# Reading an antibody interface with ketosteroid isomerase

The target is ketosteroid isomerase from Actinomycetes: MPTPTPSAVFEALIHGIATGRRDRLHELYAENAEVRHAFGMVGTTAWHGSDEIREHFASPAAAALQFDVANLVIHRTDDPEVVIGEFDYHALIVATGKRFEVANIVVMRVRDGKIVESRDYHNHLALAHAVGRLPEVVAALG

The starting antibody Fv is: VH: EVQLVESGGGLVQPGGSLRLSCAASGFTFSDYAMSWVRQAPGKGPEWVANIGDDGDYIHYVDSVKGRFTISRDNAKNSLYLQMNSLRAEDTAVYYCARLAGLYTPFDYWGQGTLVTVSS VL: DIQMTQSPSSLSASVGDRVTVTCRASEFIDKDLNWYQQKPGKAPKVLIYAASNLESGVPSRFSGSGSGTDFTLTISSLQPEDFATYYCQQKHGAYWTFGQGTKLEIK

The predicted pose of the binder on its target:
């Protein structure tokens, strides 16, 4: 099997999220991968290494939202390890049936077919509002 | 002001049925998911069921599945709990509670209605 | 299910005392924990949301801390109206559970 390109790895992540196969998503990441929600303000905003990333994807909090992914555009960069993807989540809150949409940008570094670094620029304010965390965001800003 | 008023509690024999009602006022009822939370004497609260704002997305605690049915009538600003095949362990004060969001606490509760299941 | 265990089950204290109660989750819940106060014959009332944020109208002598699995509610100087039962609640995911409570009694 050839080593997947950064774009192929990005597409595999998005497909895994959209199909709800969260139990194996951590396999896309290197052992010492770094993931950061760069605009995140509440809750956990960074994950270090494959064990934390596995726990993130397997958490009850992740299961509380169902995501469809739309409008994926992947941009190659002058650095062959780095891709930038734009996409939309169409989300459902399982407990209440409310639906919402968030736009996202992810800057991903892939080495040897594995994600080594990911900076995830989700619309965290829209997400916080939709799930009832807006008071926590306000409190964090002090 | 937000008000939630439960009714329909009472004494019932094991195996019997009761229907609880909750009348809501002071907010747009159809914009909120709702929950029933119960509290047995001397015990902590137990979430029982929730229902989405349009009547879909219904969930129950395992101990009541198949016996209890949550429903709502948005035209009447009312939440309901049909309780069948009642057991002694269902004895509790039943609260209607507003579910404002996934990560928010239950911000408004009624005063509760007592259900006693005893021979 | 995520089980919530409170300690102690009951506590006697005097007006003016500093009181600390704890809540432990059976698995990681980040900061998705609420604290409620309940007085006899009344519904529970929100004190703290998201582990450490004071609900509007709640006196500043109440504070909360913790993340992950271990959480603490503190009352810095106990007042007569604080004698009540306190419950923690997790809302990490779609199925929510409460602790069994800590009853705070006047000494």
């Amino acid at each position: 099997m050839p080593t997947p390109t950064p774009s192929a790895v990005f597409e595999a992540l998005i497909h895994g999220i959209a199909t709800g196969r969260r139990d194996r998503l951590h396999e896309l990441y290197a052992e010492n991968a770094e993931v950061r929600h760069a605009f995140g303000m509440v809750g956990t905003t960074a994950w270090h290494g494959s064990d934390e990333i596995r726990e993130h994807f397997a958490s009850p909090a992740a299961a509380a939202l169902q995501f469809d992914v739309a409008n994926l555009v992947i941009h190659r960069t002058d650095d062959p390890e780095v891709v930038i993807g734009e996409f939309d989540y169409h989300a459902l809150i399982v407990a209440t049936g409310k639906r919402f949409e968030v736009a996202n940008i992810v800057v991903m570094r892939v080495r040897d077919g594995k994600i080594v670094e990911s900076r995830d620029y989700h619309n965290h304010l829209a997400l916080a509002h939709a799930v009832g965390r807006l008071p926590e965001v306000v409190a964090a800003l002090g | 002001e937000v008000q939630l008023v439960e009714s329909g509690g009472g004494l019932v024999q094991p195996g019997g049925s009761l229907r609880l009602s909750c009348a809501a006022s002071g907010f747009t009822f159809s914009d909120y998911a709702m929950s029933w939370v119960r509290q047995a004497p001397g015990k902590g609260p137990e979430w029982v069921a929730n229902i989405g704002d349009d009547g879909d997305y219904i969930h129950y605690v395992d101990s009541v599945k198949g016996r209890f049915t949550i429903s709502r009538d948005n035209a009447k600003n009312s939440l309901y709990l049909q309780m069948n095949s009642l057991r002694a362990e269902d004895t509790a004060v039943y609260y209607c509670a507003r579910l404002a969001g996934l990560y928010t606490p239950f911000d408004y509760w009624g005063q509760g209605t007592l259900v006693t299941v005893s021979s | 299910d995520i089980q919530m265990t409170q300690s102690p089950s009951s506590l006697s204290a005097s007006v003016g005392d500093r009181v600390t109660v704890t809540c432990r989750a059976s698995e990681f819940i980040d900061k998705d924990l609420n604290w409620y106060q309940q007085k006899p014959g009344k519904a529970p009332k929100v004190l703290i949301y998201a582990a450490s944020n004071l609900e509007s109208g709640v006196p500043s002598r109440f504070s909360g801390s913790g993340s992950g699995t271990d959480f603490t509610l503190t009352i810095s100087s106990l007042q007569p109206e604080d004698f009540a039962t306190y419950y923690c609640q997790q809302k990490h995911g779609a199925y929510w559970t409460f602790g069994q409570g800590t009853k705070l009694e006047i000494k």

The site spans the target's Pro60–Ala64 helix, Leu92–Lys98 hairpin and Ala130–Glu136 stretch. Numbering is sequential along each chain, not an antibody scheme. Binder residues carry a chain label, and unlabelled residues are the target's.

Every structure and binding change here is a model's prediction, not an observation. Each round is compared with the best design so far, the incumbent.

## Round 1: heavy-chain A33T, light-chain D32E/H92M

Q: What follows from substituting three contact residues together?

A: Predicted affinity decreases sharply. Originally, heavy-chain Ala33 rests on Thr96, light-chain Asp32 pairs with Arg133, and light-chain His92 covers Pro60 and Ala61. The variant cannot be placed reliably, so the cause is unclear.

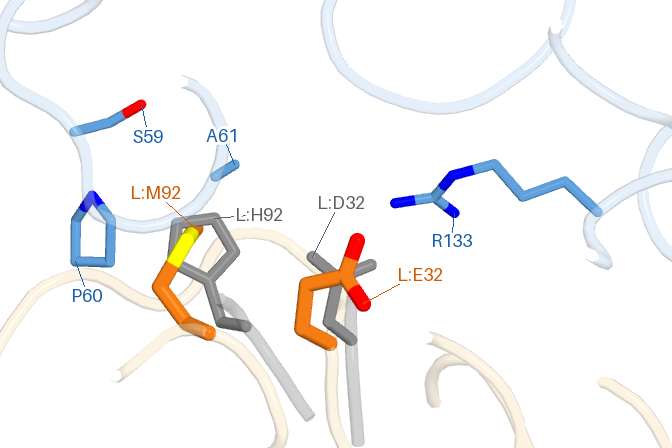
Light-chain H92M/D32E overlaid on the incumbent's pose near Pro60, Ala61 and Arg133, with old side chains gray, new ones orange and target residues blue. In every panel, a dashed line is a polar contact in that particular model; the description keeps to bonds found in a majority of the models.

## Round 2: heavy-chain D31Q/D53I, light-chain A94V

Q: What happens when two heavy-chain acids become neutral?

A: The variant is far inferior by the score, and its pose is uncertain. Heavy-chain Asp31 only grazes Lys98, and light-chain Ala94 has no steady partner. Isoleucine cannot keep heavy-chain Asp53's salt bridge to Lys98, a possible cost.

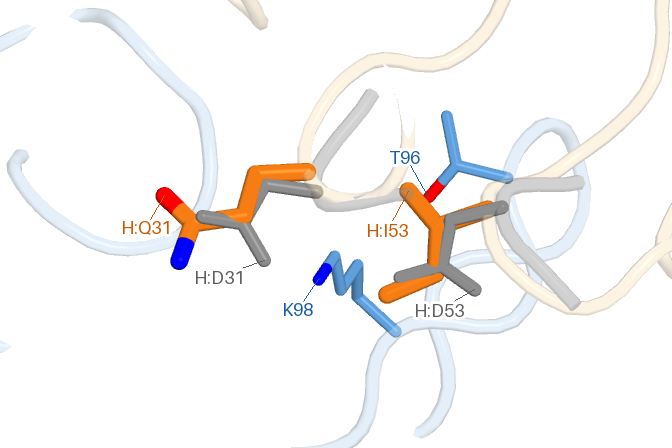
Heavy-chain D31Q/D53I overlaid on the incumbent's pose near Thr96 and Lys98.

## Round 3: heavy-chain G101S, light-chain D32T/A50V

Q: How do small substitutions facing Val131–Glu136 fare?

A: This is expected to be a much weaker binder, with no dependable pose. Threonine lacks light-chain Asp32's charge for Arg133. Bulk is also added where heavy-chain Gly101 brushes Val131 and light-chain Ala50 meets Glu136.

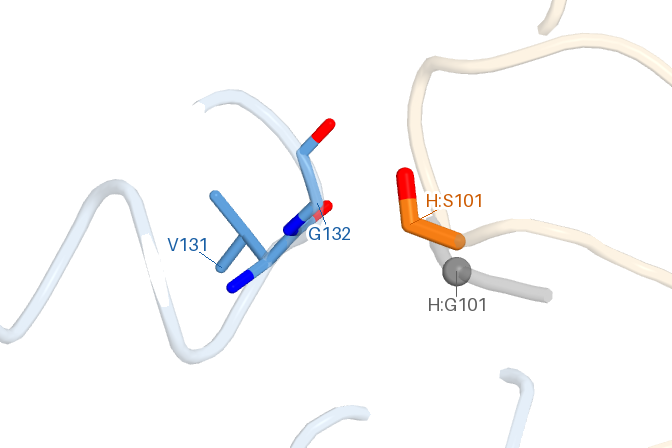
Heavy-chain G101S overlaid on the incumbent's pose near Val131 and Gly132.

## Round 4: heavy-chain N50V, light-chain A50K/G93M

Q: What comes of altering both CDR2 loops and CDR-L3?

A: The set is expected to reduce affinity greatly, leaving the pose unresolved. Lysine could complement Glu136, but valine cannot reproduce heavy-chain Asn50's hydrogen bond to the Ala95 backbone. Methionine may also crowd light-chain Gly93's spot beside Pro60.

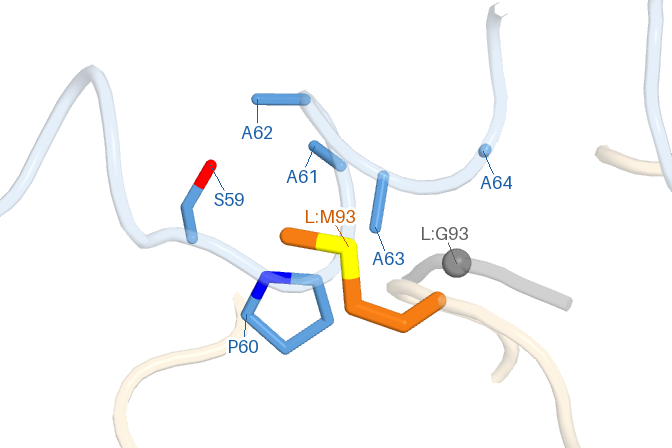
Light-chain G93M overlaid on the incumbent's pose near Ser59–Ala64.

## Round 5: heavy-chain D53L/Y57T/Y103D

Q: What if two tyrosines and an acid are replaced?

A: Predicted affinity decreases steeply, and no clear pose emerges. Heavy-chain Tyr57 covers Leu92, Thr96 and Gly97, while heavy-chain Tyr103 lies against Val131 and Arg133. Smaller residues probably cannot match that coverage, and the acid facing Lys98 disappears too.

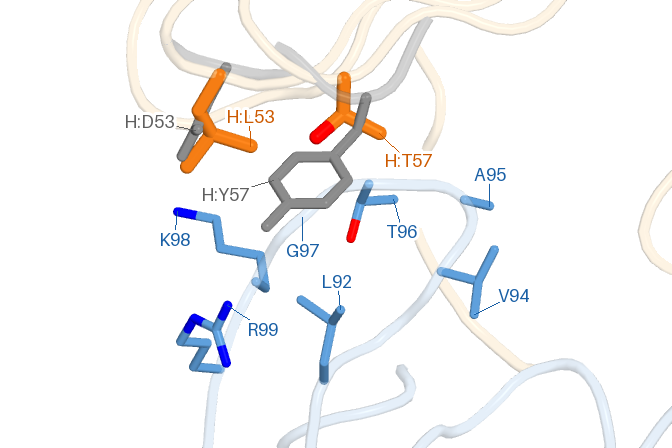
Heavy-chain D53L/Y57T overlaid on the incumbent's pose near Leu92 and Val94–Arg99.

## Round 6: heavy-chain L102E/Y103Q, light-chain E27Y

Q: How does a more polar CDR-H3 tip fare, alongside a CDR-L1 tyrosine?

A: It is much inferior by the score, with no reliable placement. Heavy-chain Leu102 sits among Ala64, Ile93 and Val131, greasy surroundings that likely disfavor glutamate. The neighboring ring also goes, while light-chain Glu27 has only a glancing Pro60 contact to lose.

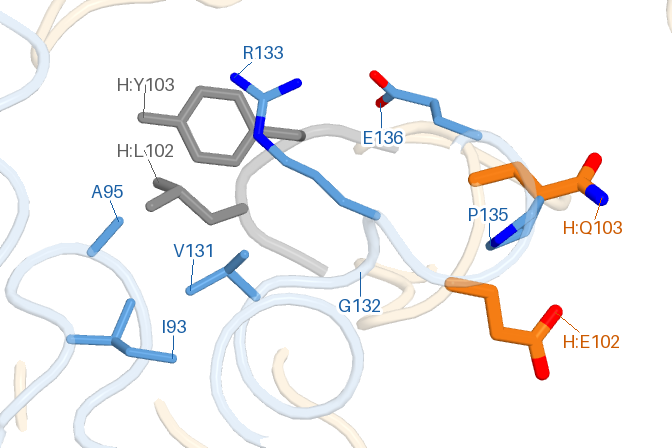
Heavy-chain L102E/Y103Q overlaid on the incumbent's pose near Ile93, Val131 and Arg133.

## Round 7: heavy-chain Y103R, light-chain E27V/D32E

Q: What does rearranging charges in CDR-H3 and CDR-L1 do?

A: A much weaker binder is expected, and its pose is unsettled. Arginine replaces a ring that lies against Arg133, so repulsion is plausible. Its effect cannot be separated from the two light-chain substitutions.

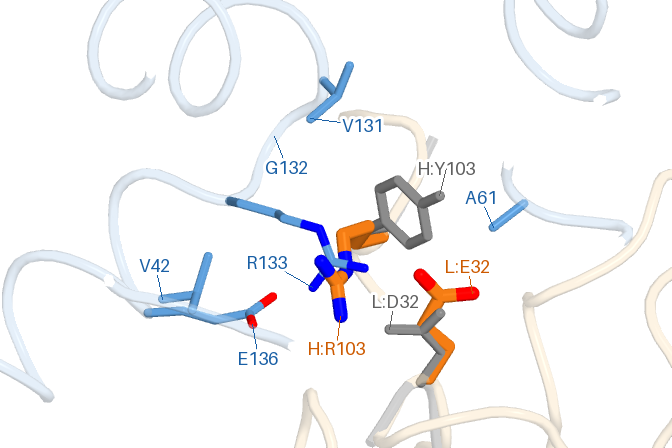
Heavy-chain Y103R and light-chain D32E overlaid on the incumbent's pose near Val131, Arg133 and Glu136.

## Round 8: heavy-chain A33Q/Y57F, light-chain D32T

Q: What follows from two substitutions facing the hairpin and one facing Arg133?

A: Predicted affinity decreases greatly, without a trustworthy pose. Phenylalanine lacks the hydroxyl of heavy-chain Tyr57, which hydrogen-bonds to Arg99. Glutamine may crowd Thr96, and threonine again removes Arg133's acidic partner.

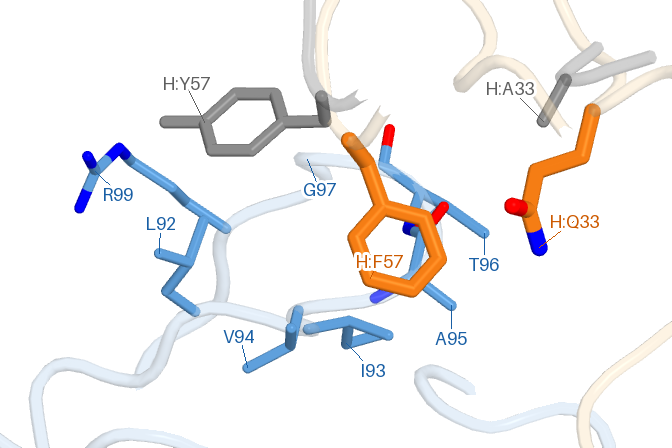
Heavy-chain A33Q/Y57F overlaid on the incumbent's pose near Leu92–Gly97 and Arg99.

## Round 9: heavy-chain A33S/Y57F, light-chain F28V

Q: How does that phenylalanine fare with different companions?

A: These substitutions are expected to reduce affinity sharply, and placement remains uncertain. Serine adds little bulk beside Thr96, and light-chain Phe28 merely skims Thr44. Suspicion falls on the missing tyrosine hydroxyl, though it is never tested alone.

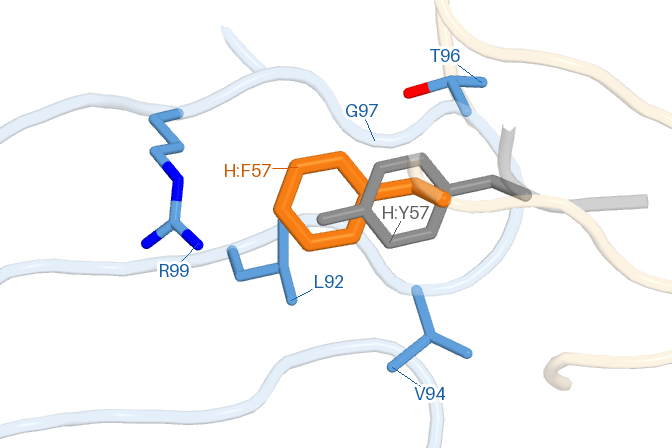
Heavy-chain Y57F with Leu92, Val94, Thr96, Gly97 and Arg99.

## Round 10: heavy-chain A33T/I58S, light-chain H92M

Q: What happens when two round 1 substitutions join one in CDR-H2?

A: Predicted affinity increases, and this becomes the incumbent. Heavy-chain Thr33 still meets Thr96, and light-chain Met92 keeps Pro60 and Ala61, a nonpolar surface suited to methionine. Heavy-chain position 58 has no steady contact before or after.

Heavy-chain Tyr57 gains packing and a backbone hydrogen bond at Val94, which light-chain Ala94 also reaches, while contacts with Ala64 and Gly43 lapse. A better seat on the hairpin may explain the gain. Round 1 differs only in having light-chain D32E instead of heavy-chain I58S, so companions matter.

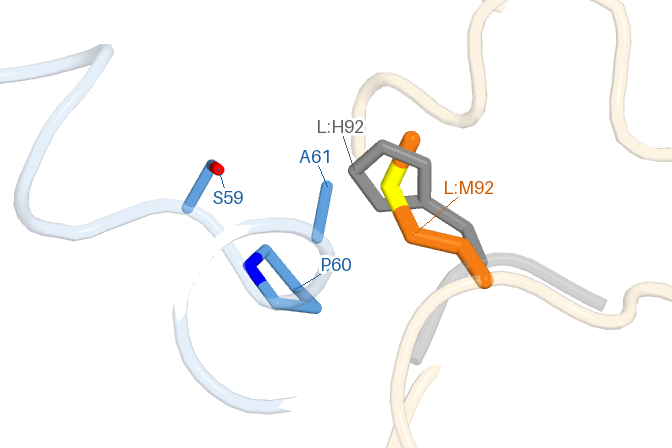
Light-chain H92M with Ser59, Pro60 and Ala61.

## Round 11: heavy-chain L99I/G101E, light-chain D32E

Q: What does a longer CDR-L1 acid do alongside two CDR-H3 substitutions?

A: The variant is superior by the score and is carried forward. Light-chain Glu32 keeps the Arg133 salt bridge and adds packing, and light-chain Asp30 joins the pairing. Heavy-chain Ile99 and Glu101 make little or no contact.

The pose shifts: heavy-chain Leu102 leaves Ile93 and Val131, while heavy-chain Tyr103 reaches Pro135. Since light-chain D32E also appears in rounds 1 and 7, its value seems to depend on context.

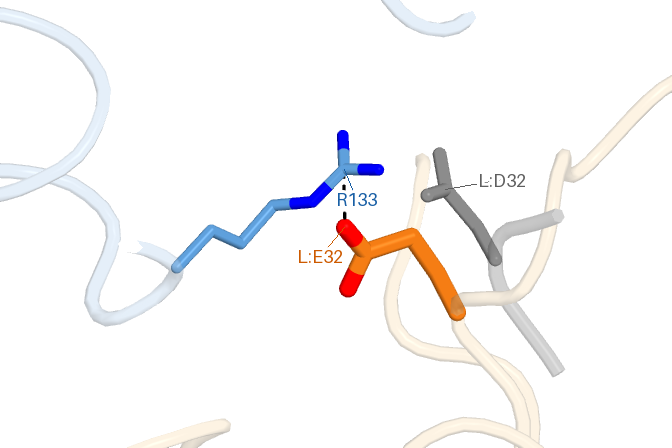
Light-chain D32E with Arg133.

## Round 12: heavy-chain T104Q, light-chain Y49V/K91E

Q: What comes of substituting three residues that now lack steady contacts?

A: The set is expected to enhance affinity and becomes the incumbent. Heavy-chain Gln104 reaches Val131, while light-chain Val49 stays uninvolved. Light-chain Glu91 forms a salt bridge to Arg133 as light-chain Asp30 loses its own and moves away from the like-charged Glu136. Better charge matching plausibly contributes.

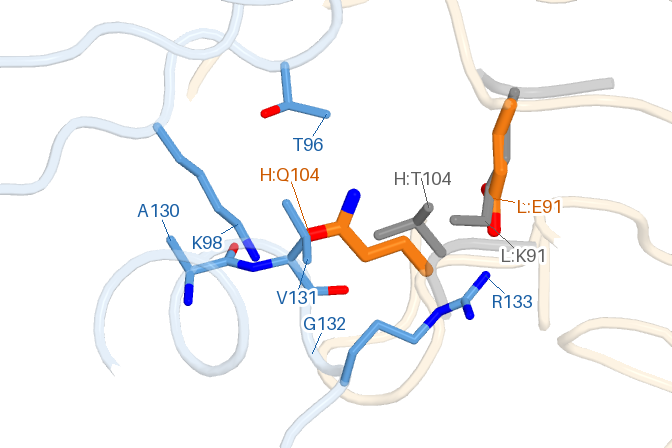
Heavy-chain T104Q and light-chain K91E near Val131 and Arg133.

## Round 13: heavy-chain N50I/H59F/L102Y

Q: How do two nonpolar CDR-H2 residues and a CDR-H3 tyrosine fare?

A: A far weaker binder is expected. Heavy-chain Ile50 trades the Ala95 backbone hydrogen bond for packing, possibly leaving a polar group unsatisfied. Heavy-chain Phe59 keeps Val94 but loses Ala95. Heavy-chain Tyr102 only brushes Gly132, where leucine engages both Gly132 and Pro135.

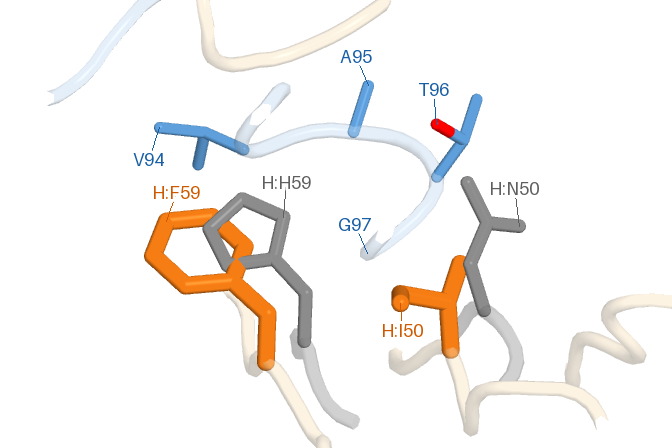
Heavy-chain N50I/H59F with Val94–Gly97.

## Round 14: light-chain E32F/N53T/G93Y

Q: What happens with substitutions in all three light-chain loops?

A: Predicted affinity decreases sharply. Light-chain Phe32 contacts Val131 and Arg133 but forfeits the salt bridge, and light-chain Thr53 loses asparagine's hydrogen bond to Glu136. Light-chain Tyr93 leans on Pro60, yet added packing apparently cannot repay the polar losses.

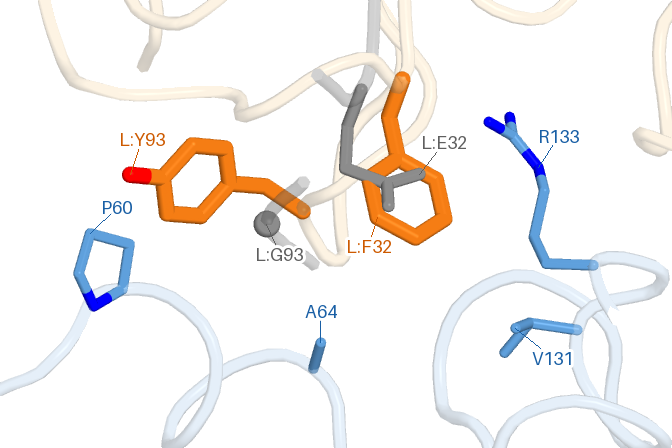
Light-chain E32F/G93Y with Pro60, Ala64, Val131 and Arg133.

## Round 15: heavy-chain Y103V, light-chain N53P/G93D

Q: What follows from valine in CDR-H3 with two light-chain substitutions?

A: The variant is inferior by the score. Heavy-chain Val103 loses tyrosine's packing on Arg133, Pro135 and Glu136 and its backbone hydrogen bond with Gly132. Light-chain Pro53 gives up the Glu136 hydrogen bond, and light-chain Asp93's new Pro60 contact seems insufficient compensation.

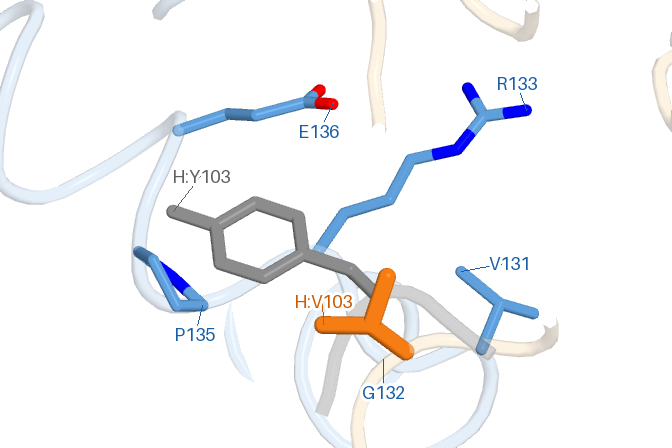
Heavy-chain Y103V with Val131, Gly132, Arg133, Pro135 and Glu136.

## Round 16: heavy-chain Y103G, light-chain F28T/G93P

Q: What does moving glycine and proline into the CDR3 loops do, with a CDR-L1 threonine?

A: This is expected to reduce affinity greatly, and no convincing pose results. Glycine removes the ring spanning Arg133, Pro135 and Glu136. Both light-chain positions only skim the Pro60 region, though proline could reshape its loop.

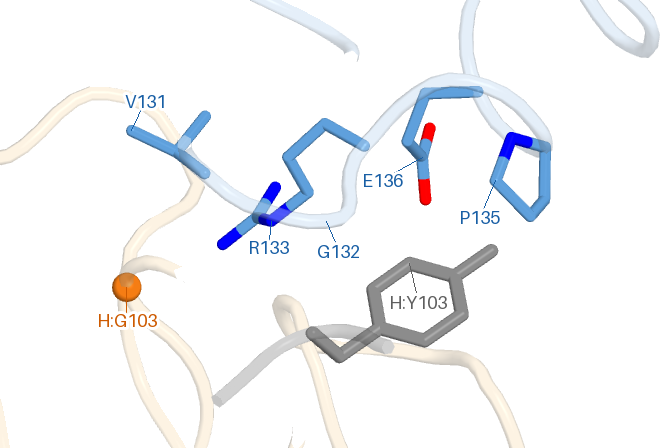
Heavy-chain Y103G overlaid on the incumbent's pose near Arg133, Pro135 and Glu136.

## What this target wants

The round 12 design is best overall, combining heavy-chain A33T/I58S/L99I/G101E/T104Q with light-chain D32E/Y49V/K91E/H92M. It is expected to be a much stronger binder than the start, and its modelled interface is moderately confident.

Its sequence is: VH: EVQLVESGGGLVQPGGSLRLSCAASGFTFSDYTMSWVRQAPGKGPEWVANIGDDGDYSHYVDSVKGRFTISRDNAKNSLYLQMNSLRAEDTAVYYCARIAELYQPFDYWGQGTLVTVSS VL: DIQMTQSPSSLSASVGDRVTVTCRASEFIDKELNWYQQKPGKAPKVLIVAASNLESGVPSRFSGSGSGTDFTLTISSLQPEDFATYYCQQEMGAYWTFGQGTKLEIK

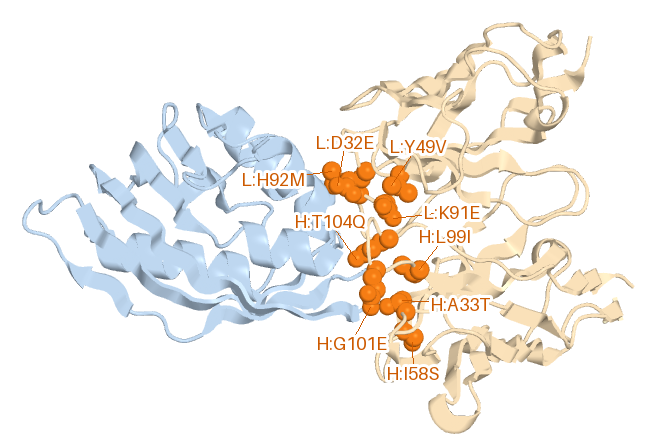
The final complex, with the target pale blue, the binder pale orange and substituted side chains as orange spheres.

The predictions favor acids at light-chain 32 and 91 around Arg133, and a hydrogen-bonding light-chain Asn53 at Glu136. Beside them, heavy-chain Leu102, Tyr103 and Gln104 provide packing from Val131 to Glu136. On the hairpin, they favor compact heavy-chain Thr33, polar heavy-chain Asn50 for the Ala95 backbone, and the rings of heavy-chain Tyr57 and His59. Nonpolar light-chain Met92 suits Pro60 and Ala61.

They disfavor replacing either heavy-chain tyrosine, neutralizing light-chain 32, trading heavy-chain Asn50's hydrogen bond for packing, or enlarging light-chain Gly93. Because every round changes several residues, these preferences are inferences from combinations.